Substitutions in a minibinder against an HTH asnC-type domain-containing protein

The target is an HTH asnC-type domain-containing protein.

Target sequence: MKETQILDDLDINLIAILRKDGRAPVAKLSQILGVSRGTVQNRLDRLLSSGAILGFTIRAHHEVEQNLIKAVMMIEVAGKSTSQVIQKLRGLPELTHLHTTNGAWDLVANIQTTTLTEFDRVLRMVRMTPGVINSETSILLSSI

Starting binder: SRIIRSGGEEWEVGPRVRYQLDPDDPNDVWYRSVLRNIATGERLIVWAPSEELFEEFLRVLAQ

This is the structural model for those sequences.
């Protein structure tokens, strides 16, 4: 269990800069924040090890990501089956997020696969899950 | 209507509708079509930024 850490103003400002420029060098961070490079490095190390910063990522054009398929799936579930359906669907790694909703649909899932064959298989697995009555999926194709 | 066969199932391809979201930006165009599984009635709503990418998707789906 990671120790709970209280973030001070320096931590908050450091995170804010890194959200906009994750490759900002320590020297730049030191200059912006008005503290020593050693202080920046110490804080960054603690934020990473404590989990206050989960990591760094990139945004890449669709072509660079090798044609990843992204979709949003709306799911209708039989009245008493929601917990059972959620448990089953959480076993599908291609469902990157799963949320409950109000209204005509009960669940919303974000889907990401590398191929259409995998995408089709995921759609079928969701539809065949006991308790799923209906689904509707919006596929967003990325520009090149 | 156009029918695509994928994995032993047939999908009816609905009309491709063009949306211009920002009238002053000719590149802010999206194409939307609804594909309907003929056997089950399941719907896939496809949003593509170009006609070419939309047609490529249909070609891949039909394999």
């Amino acid at each position: 269990m990671k120790e709970t850490q209280i973030l001070d103003d320096l931590d908050i400002n450091l995170i804010a800069i890194l959200r906009k420029d994750g490759r900002a060098p320590v020297a730049k961070l030191s200059q912006i924040l008005g503290v020593s490079r050693g202080t920046v490095q110490n804080r960054l190390d603690r934020l990473l090890s404590s989990g206050a910063i989960l990591g760094f990522t990139i945004r890449a054009h669709h072509e660079v990501e090798q044609n990843l398929i992204k979709a949003v799936m709306m799911i209708e579930v039989a009245g008493k089956s929601t917990s059972q359906v959620i448990q089953k669907l959480r076993g599908l790694p291609e469902l990157t997020h799963l949320h409950t909703t109000n209204g005509a649909w009960d669940l919303v899932a974000n889907i990401q696969t590398t191929t259409l064959t995998e995408f089709d298989r995921v759609l079928r697995m969701v539809r065949m899950t006991p308790g799923v009555i209906n689904s509707e999926t919006s596929i967003l194709l990325s520009s090149i | 209507s156009r029918i695509i066969r994928s994995g032993g199932e047939e999908w009816e391809v609905g009309p491709r509708v063009r949306y211009q979201l920002d009238p002053d930006d000719p590149n802010d165009v999206w194409y939307r079509s609804v594909l309907r599984n003929i056997a089950t009635g399941e719907r896939l709503i496809v949003w593509a930024p170009s006609e070419e990418l939309f047609e490529e998707f249909l070609r891949v789906l039909a394999q």

All structures and outcomes here are computed predictions, not measurements.

The first mutant is Trp30Arg + Thr40Ser + Ile45Val. Binder Trp30 grazes target Leu141, and loop residue Thr40 rests on target Arg127. Ile45, on binder strand 4, lies against target Glu136 and Ser138 and forms backbone hydrogen bonds with target Thr137 and Ile139. Predicted engagement is reduced, and the start remains the working design. No reliable complex emerges to explain why.

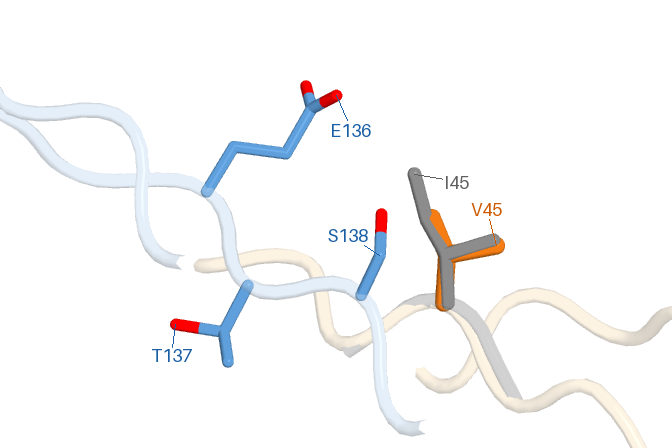
Ile45Val overlaid on the earlier pose by target Glu136, Thr137 and Ser138, with the old side chain gray, the new orange and the target blue. In every panel, a dashed line is a polar contact in that particular model; the text goes by what most predictions agree on, which may be fewer bonds.

Glu10Ala + Thr40Ser + Ile45Val + Val60Glu repeats two substitutions and alters Glu10, a loop residue without steady contacts, and helical Val60, which touches target Leu116. Predicted affinity turns out lower. The binder's placement is uncertain, and no single substitution can be blamed.

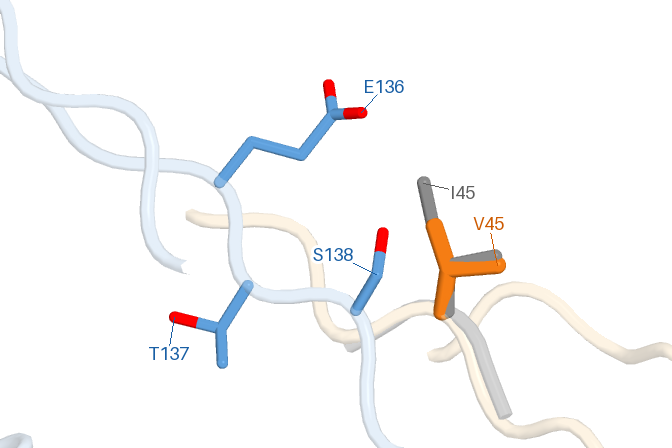
Ile45Val beside target Glu136, Thr137 and Ser138.

In Gly7Lys + Asn37Ser + Arg43Lys + Ile45Val, the original Gly7 and Asn37 brush target Arg124 and Arg127 respectively, while Arg43 forms a salt bridge with target Glu136. The computed verdict is destabilizing for binding, with no dependable structure to interpret.

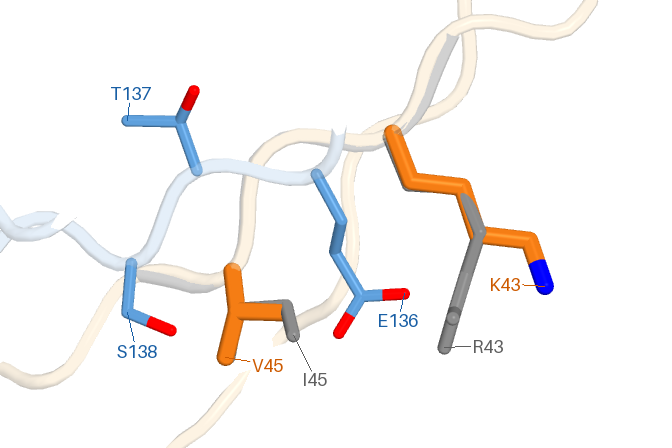
Ile45Val and Arg43Lys overlaid on the earlier pose by target Glu136, Thr137 and Ser138.

Glu9Ala + Ile45Pro + Phe57Leu + Val60Ile alters the paired strand, Glu9's salt bridge to target Arg124, and helix contacts with target Leu116, Ile139 and Leu141. With these in place, the binder is predicted to underperform the working design. Its position is unresolved, but proline lacks an amide hydrogen and may disrupt strand pairing.

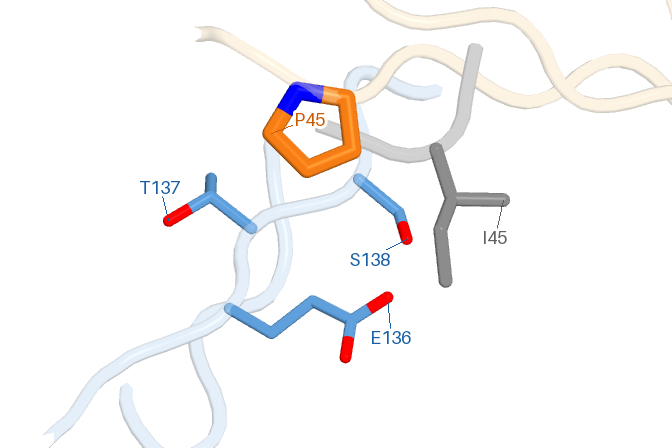
Ile45Pro beside target Glu136, Thr137 and Ser138.

Asn37Gln + Leu44Ser changes Asn37, near target Arg127, and Leu44, which lies against target Thr137 and Ile139. Modelling places it below the working design. No clear binding mode appears, though losing leucine's hydrophobic packing is a plausible cause.

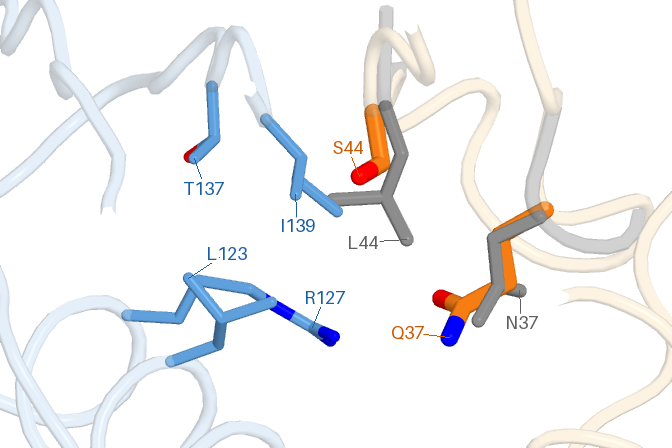
Leu44Ser and Asn37Gln overlaid on the earlier pose by target Leu123, Arg127, Thr137 and Ile139.

Asn37His changes only the strand 3 residue that brushes target Arg127. This mutant is predicted to bind better and becomes the working design. His37 packs against that arginine, and binder Glu42 and Arg43 gain hydrogen bonds to target Ser135. Glu9 no longer sits near like-charged target Asp120, although Leu44 and Phe57 lose their packing against target Ile139. The flat ring probably gives the arginine a better resting surface.

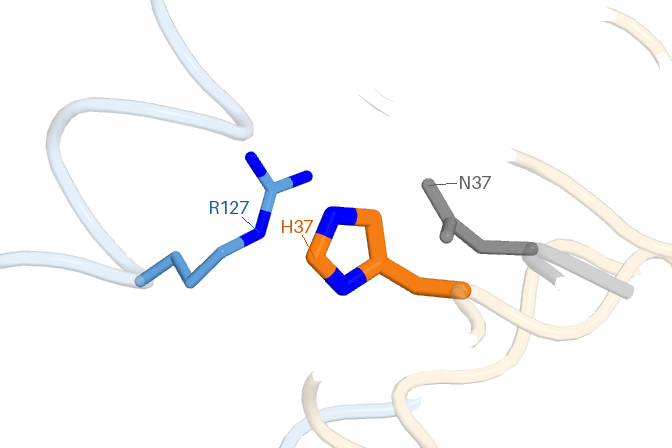
Asn37His beside target Arg127.

In Trp47Tyr + Leu61Phe, the original Trp47 covers target Leu140 and pairs with the backbone of target Ile139 and Leu141, while helical Leu61 grazes target Asp120. Predicted engagement improves, and both substitutions are kept. Tyr47 preserves tryptophan's contacts, and Phe61 packs against target Asp120. Phenylalanine's greater reach may help, but neither substitution is tested alone.

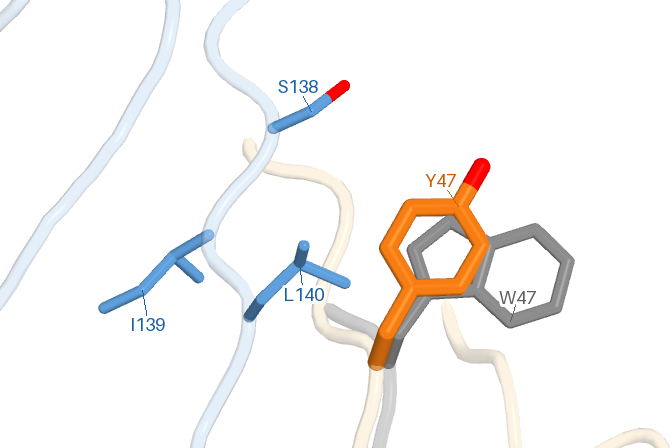
Trp47Tyr beside target Ser138, Ile139 and Leu140.

Ile45Val + Glu56Gln shortens the side chain over target Glu136 and Ser138 and neutralizes a helix residue skimming target Ile144. Predicted affinity is essentially unchanged, and neither is adopted. Val45 keeps isoleucine's contacts and Gln56 has no steady partner, so the interface probably changes little.

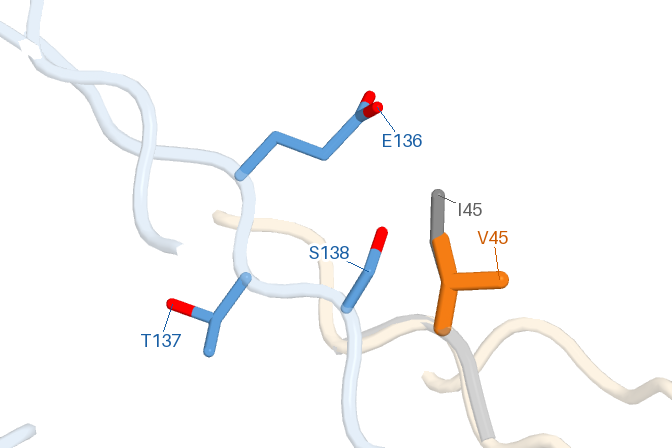
Ile45Val beside target Glu136, Thr137 and Ser138.

Glu9Asn + Arg43Leu + Ile45Val + Phe61Lys trims position 45 and replaces the salt-bridge partners of target Arg124 and Glu136 and the ring against target Asp120. The computed verdict is strongly destabilizing. No reliable complex is obtained, but lost charge pairing and aromatic packing could both contribute.

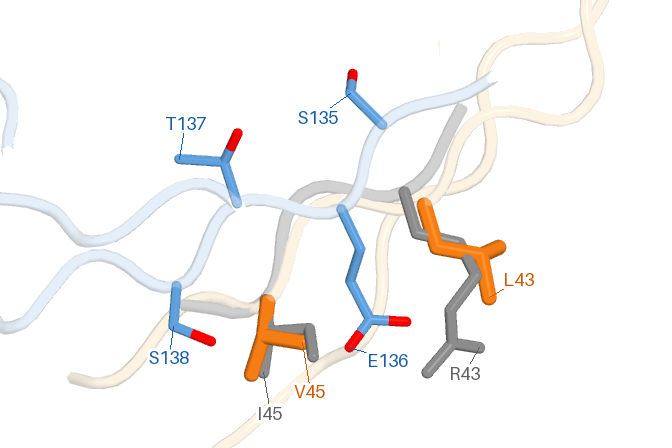
Arg43Leu and Ile45Val overlaid on the earlier pose by target Ser135 through Ser138.

In Trp30His + Thr40Ser + Leu53Arg, the original Trp30 grazes target Leu141, Thr40 rests on target Arg127, and helical Leu53 skims target Leu141, Ser142 and Ile144. This binder is predicted to outperform the working design and replaces it. Arg53 packs against target Leu141 and hydrogen-bonds to the backbone of target Ser142, while His30 and Ser40 lose contact or loosen. Arginine's long stem and polar tip may explain the gain, though its effect is not isolated.

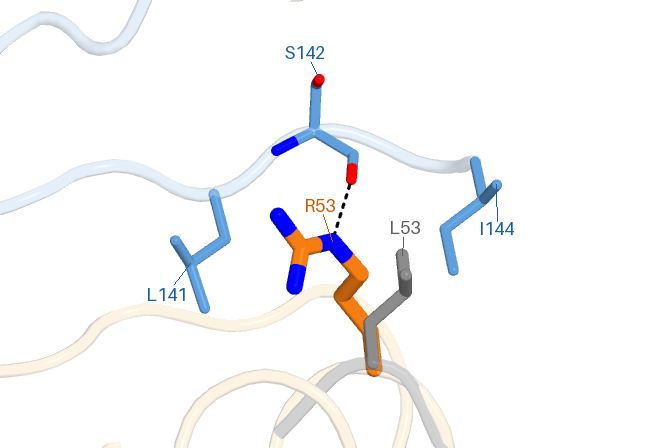
Leu53Arg beside target Leu141, Ser142 and Ile144.

His37Lys + Ile45Val + Tyr47Trp changes the residues lying on target Arg127, Glu136, Ser138 and Leu140. Modelling places it far below the working design, without a dependable binding mode. Since Val45 and Trp47 are tolerated elsewhere, repulsion between Lys37 and target Arg127 is a reasonable suspect.

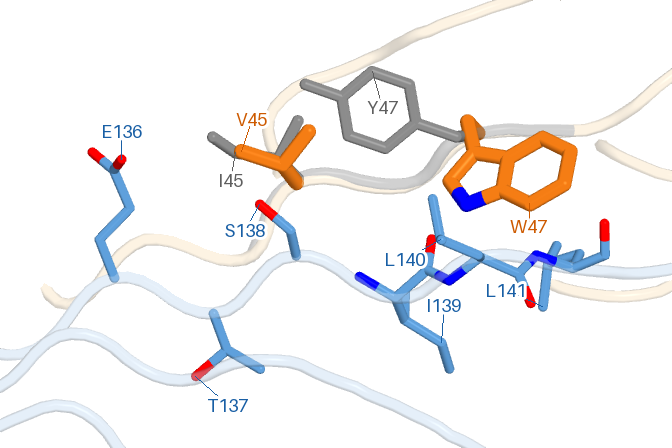
Tyr47Trp and Ile45Val overlaid on the earlier pose by target Glu136 through Leu141.

Ile45Val alone trims the strand residue resting on target Glu136. This mutant is predicted to bind worse. Val45 keeps the backbone pairing and touches target Glu136 and Ser138, so local contacts do not explain the drop. Binder Glu42 loses its hydrogen bond to target Ser135, which may contribute.

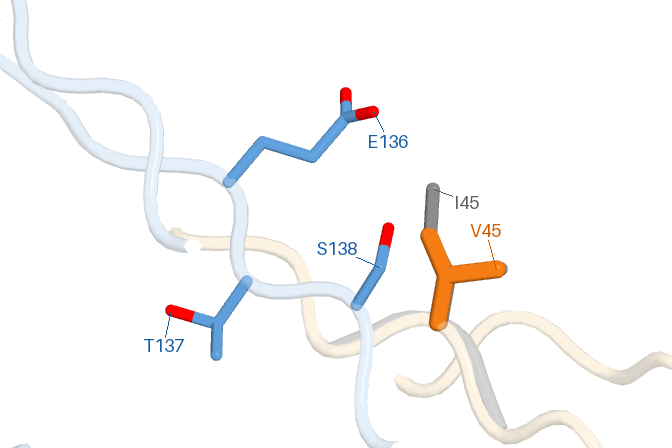
Ile45Val beside target Glu136, Thr137 and Ser138.

In Ser6Pro + Ile45Val + Glu51Pro + Val60Glu, the original loop residue Ser6 brushes target Asp120 and Arg124, Ile45 touches target Glu136, Glu51 has no steady partner, and Val60 touches target Leu116. Predicted engagement improves, and all four are carried forward. Contacts do not explain the gain: the new residues add none, Glu60 only grazes target Leu116, and Glu42 again loses its bond to target Ser135. The prolines may stiffen the binder enough to offset valine's cost.

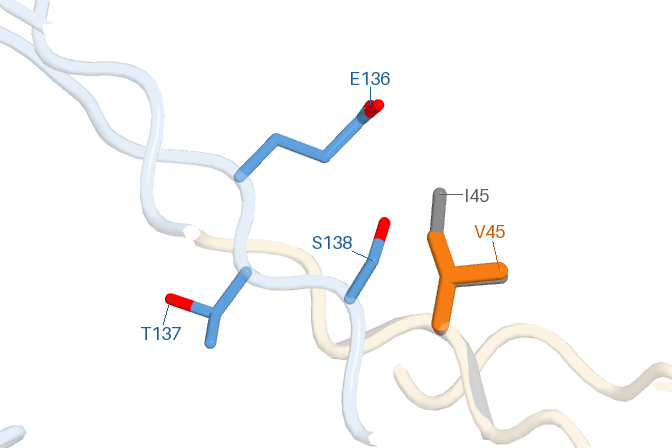
Ile45Val beside target Glu136, Thr137 and Ser138.

Pro6Gln + Glu10Pro + Tyr47Val alters two loop residues with little or no target contact and the ring covering target Ser138 and Leu140. Predicted affinity turns out far lower. Gln6 gains a hydrogen bond to target Asp120, but Val47 loses tyrosine's packing and backbone pairing and touches only target Leu141. Binder Val46 and Pro49 no longer pack against that leucine. An aromatic ring probably helps seat this end of the strand, although Pro10 may also do harm.

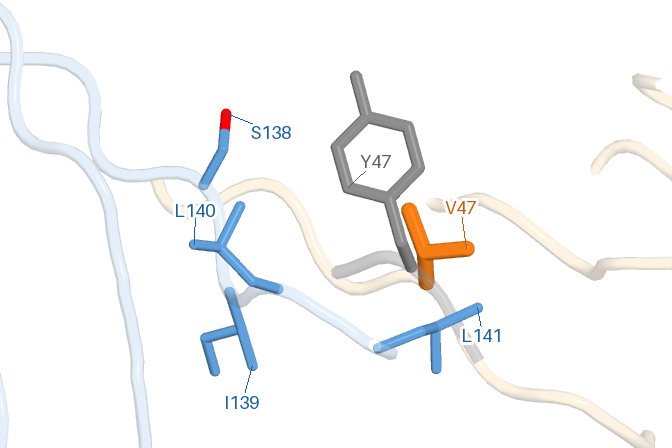
Tyr47Val beside target Ser138 through Leu141.

Glu42Lys + Arg43Lys replaces the salt-bridge partner of target Arg127 and its neighbor, which lies on target Glu136 and pairs with the target backbone. The computed verdict is strongly destabilizing. The binder cannot be placed reliably, but reversing the charge at position 42 likely turns attraction into repulsion.

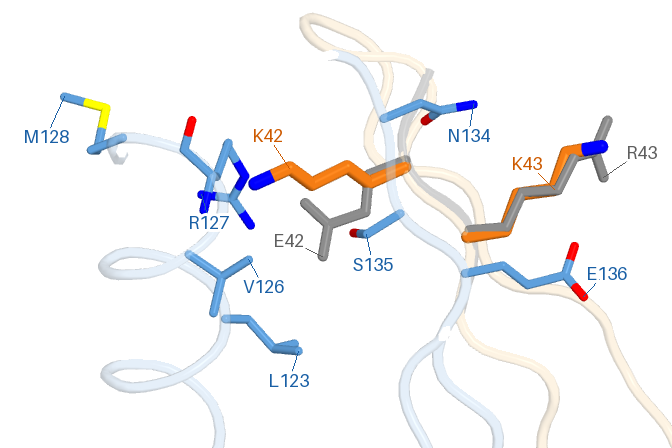
Arg43Lys and Glu42Lys overlaid on the earlier pose by target residues including Arg127, Ser135 and Glu136.

Asn27Asp changes a loop residue with no steady target contact. With it in place, the binder is predicted to roughly match the working design, which is retained. Asp27 also has no partner, probably leaving its charge too distant to matter.

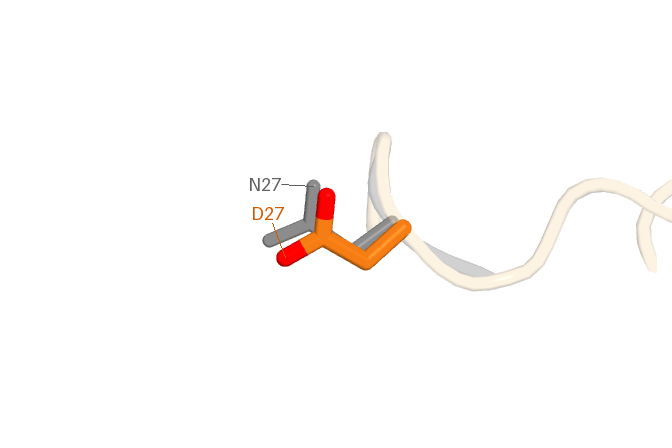
Asn27Asp, with no target residue close enough to draw.

Ala48Leu enlarges a strand 4 residue that grazes target Leu141. Modelling places it below the working design. Leu48 gains nothing, while Val46 loses packing against target Leu141, and Pro49 against target Leu141 and Ser142. The added bulk probably displaces these neighbors.

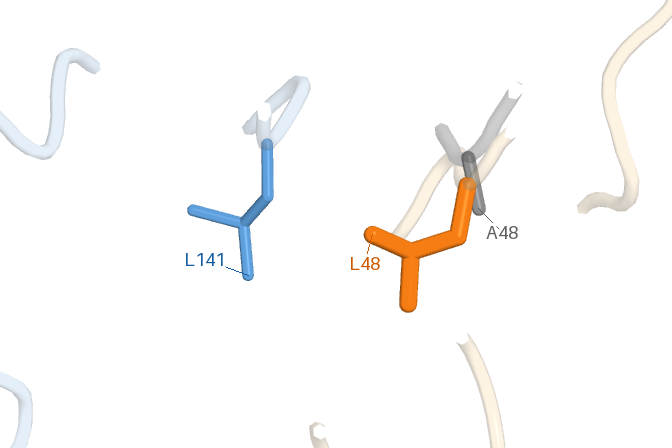
Ala48Leu beside target Leu141.

The best design carries Ser6Pro + Trp30His + Asn37His + Thr40Ser + Ile45Val + Trp47Tyr + Glu51Pro + Leu53Arg + Val60Glu + Leu61Phe. It is predicted to bind far better than the start, with a confidently modelled interface.

Final binder: SRIIRPGGEEWEVGPRVRYQLDPDDPNDVHYRSVLRHIASGERLVVYAPSPERFEEFLREFAQ

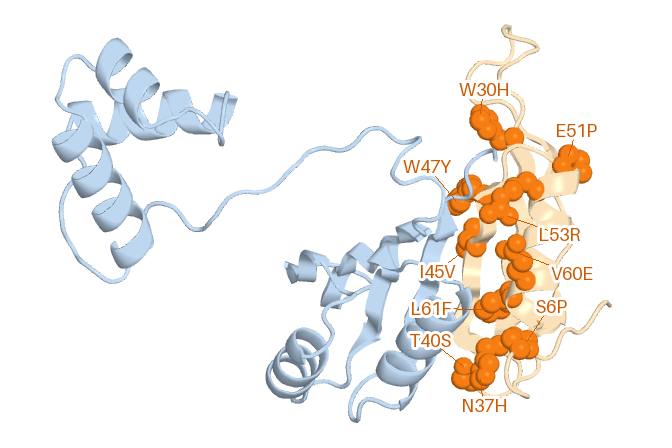
The final complex, with the target pale blue, the binder pale orange and substituted side chains as orange spheres.

The predictions favor a binder strand whose residues 43, 45 and 47 pair with the target backbone from Ser135 to Leu141. Hydrophobic Leu44, Val46, Pro49 and Phe57 cover target Leu116, Phe119, Ile139 and Leu141, and Trp11 covers target Leu123. Position 47 appears to need an aromatic ring, and position 48 fares better small. Position 45 accommodates valine, though isoleucine is favored in the direct comparison.

Around the target helix, the predictions favor His37 and acidic Glu42 at target Arg127, acidic Glu9 at target Arg124, and aromatic Phe61 at target Asp120. At the far end of the strand, a long hydrogen-bond donor such as Arg53 suits target Leu141 and Ser142. Of the adopted substitutions, only Asn37His is shown to help by itself. The combined mutants argue against lysine near target Arg127, proline within the paired strand, a small polar residue at 44 and loss of the ring at 47.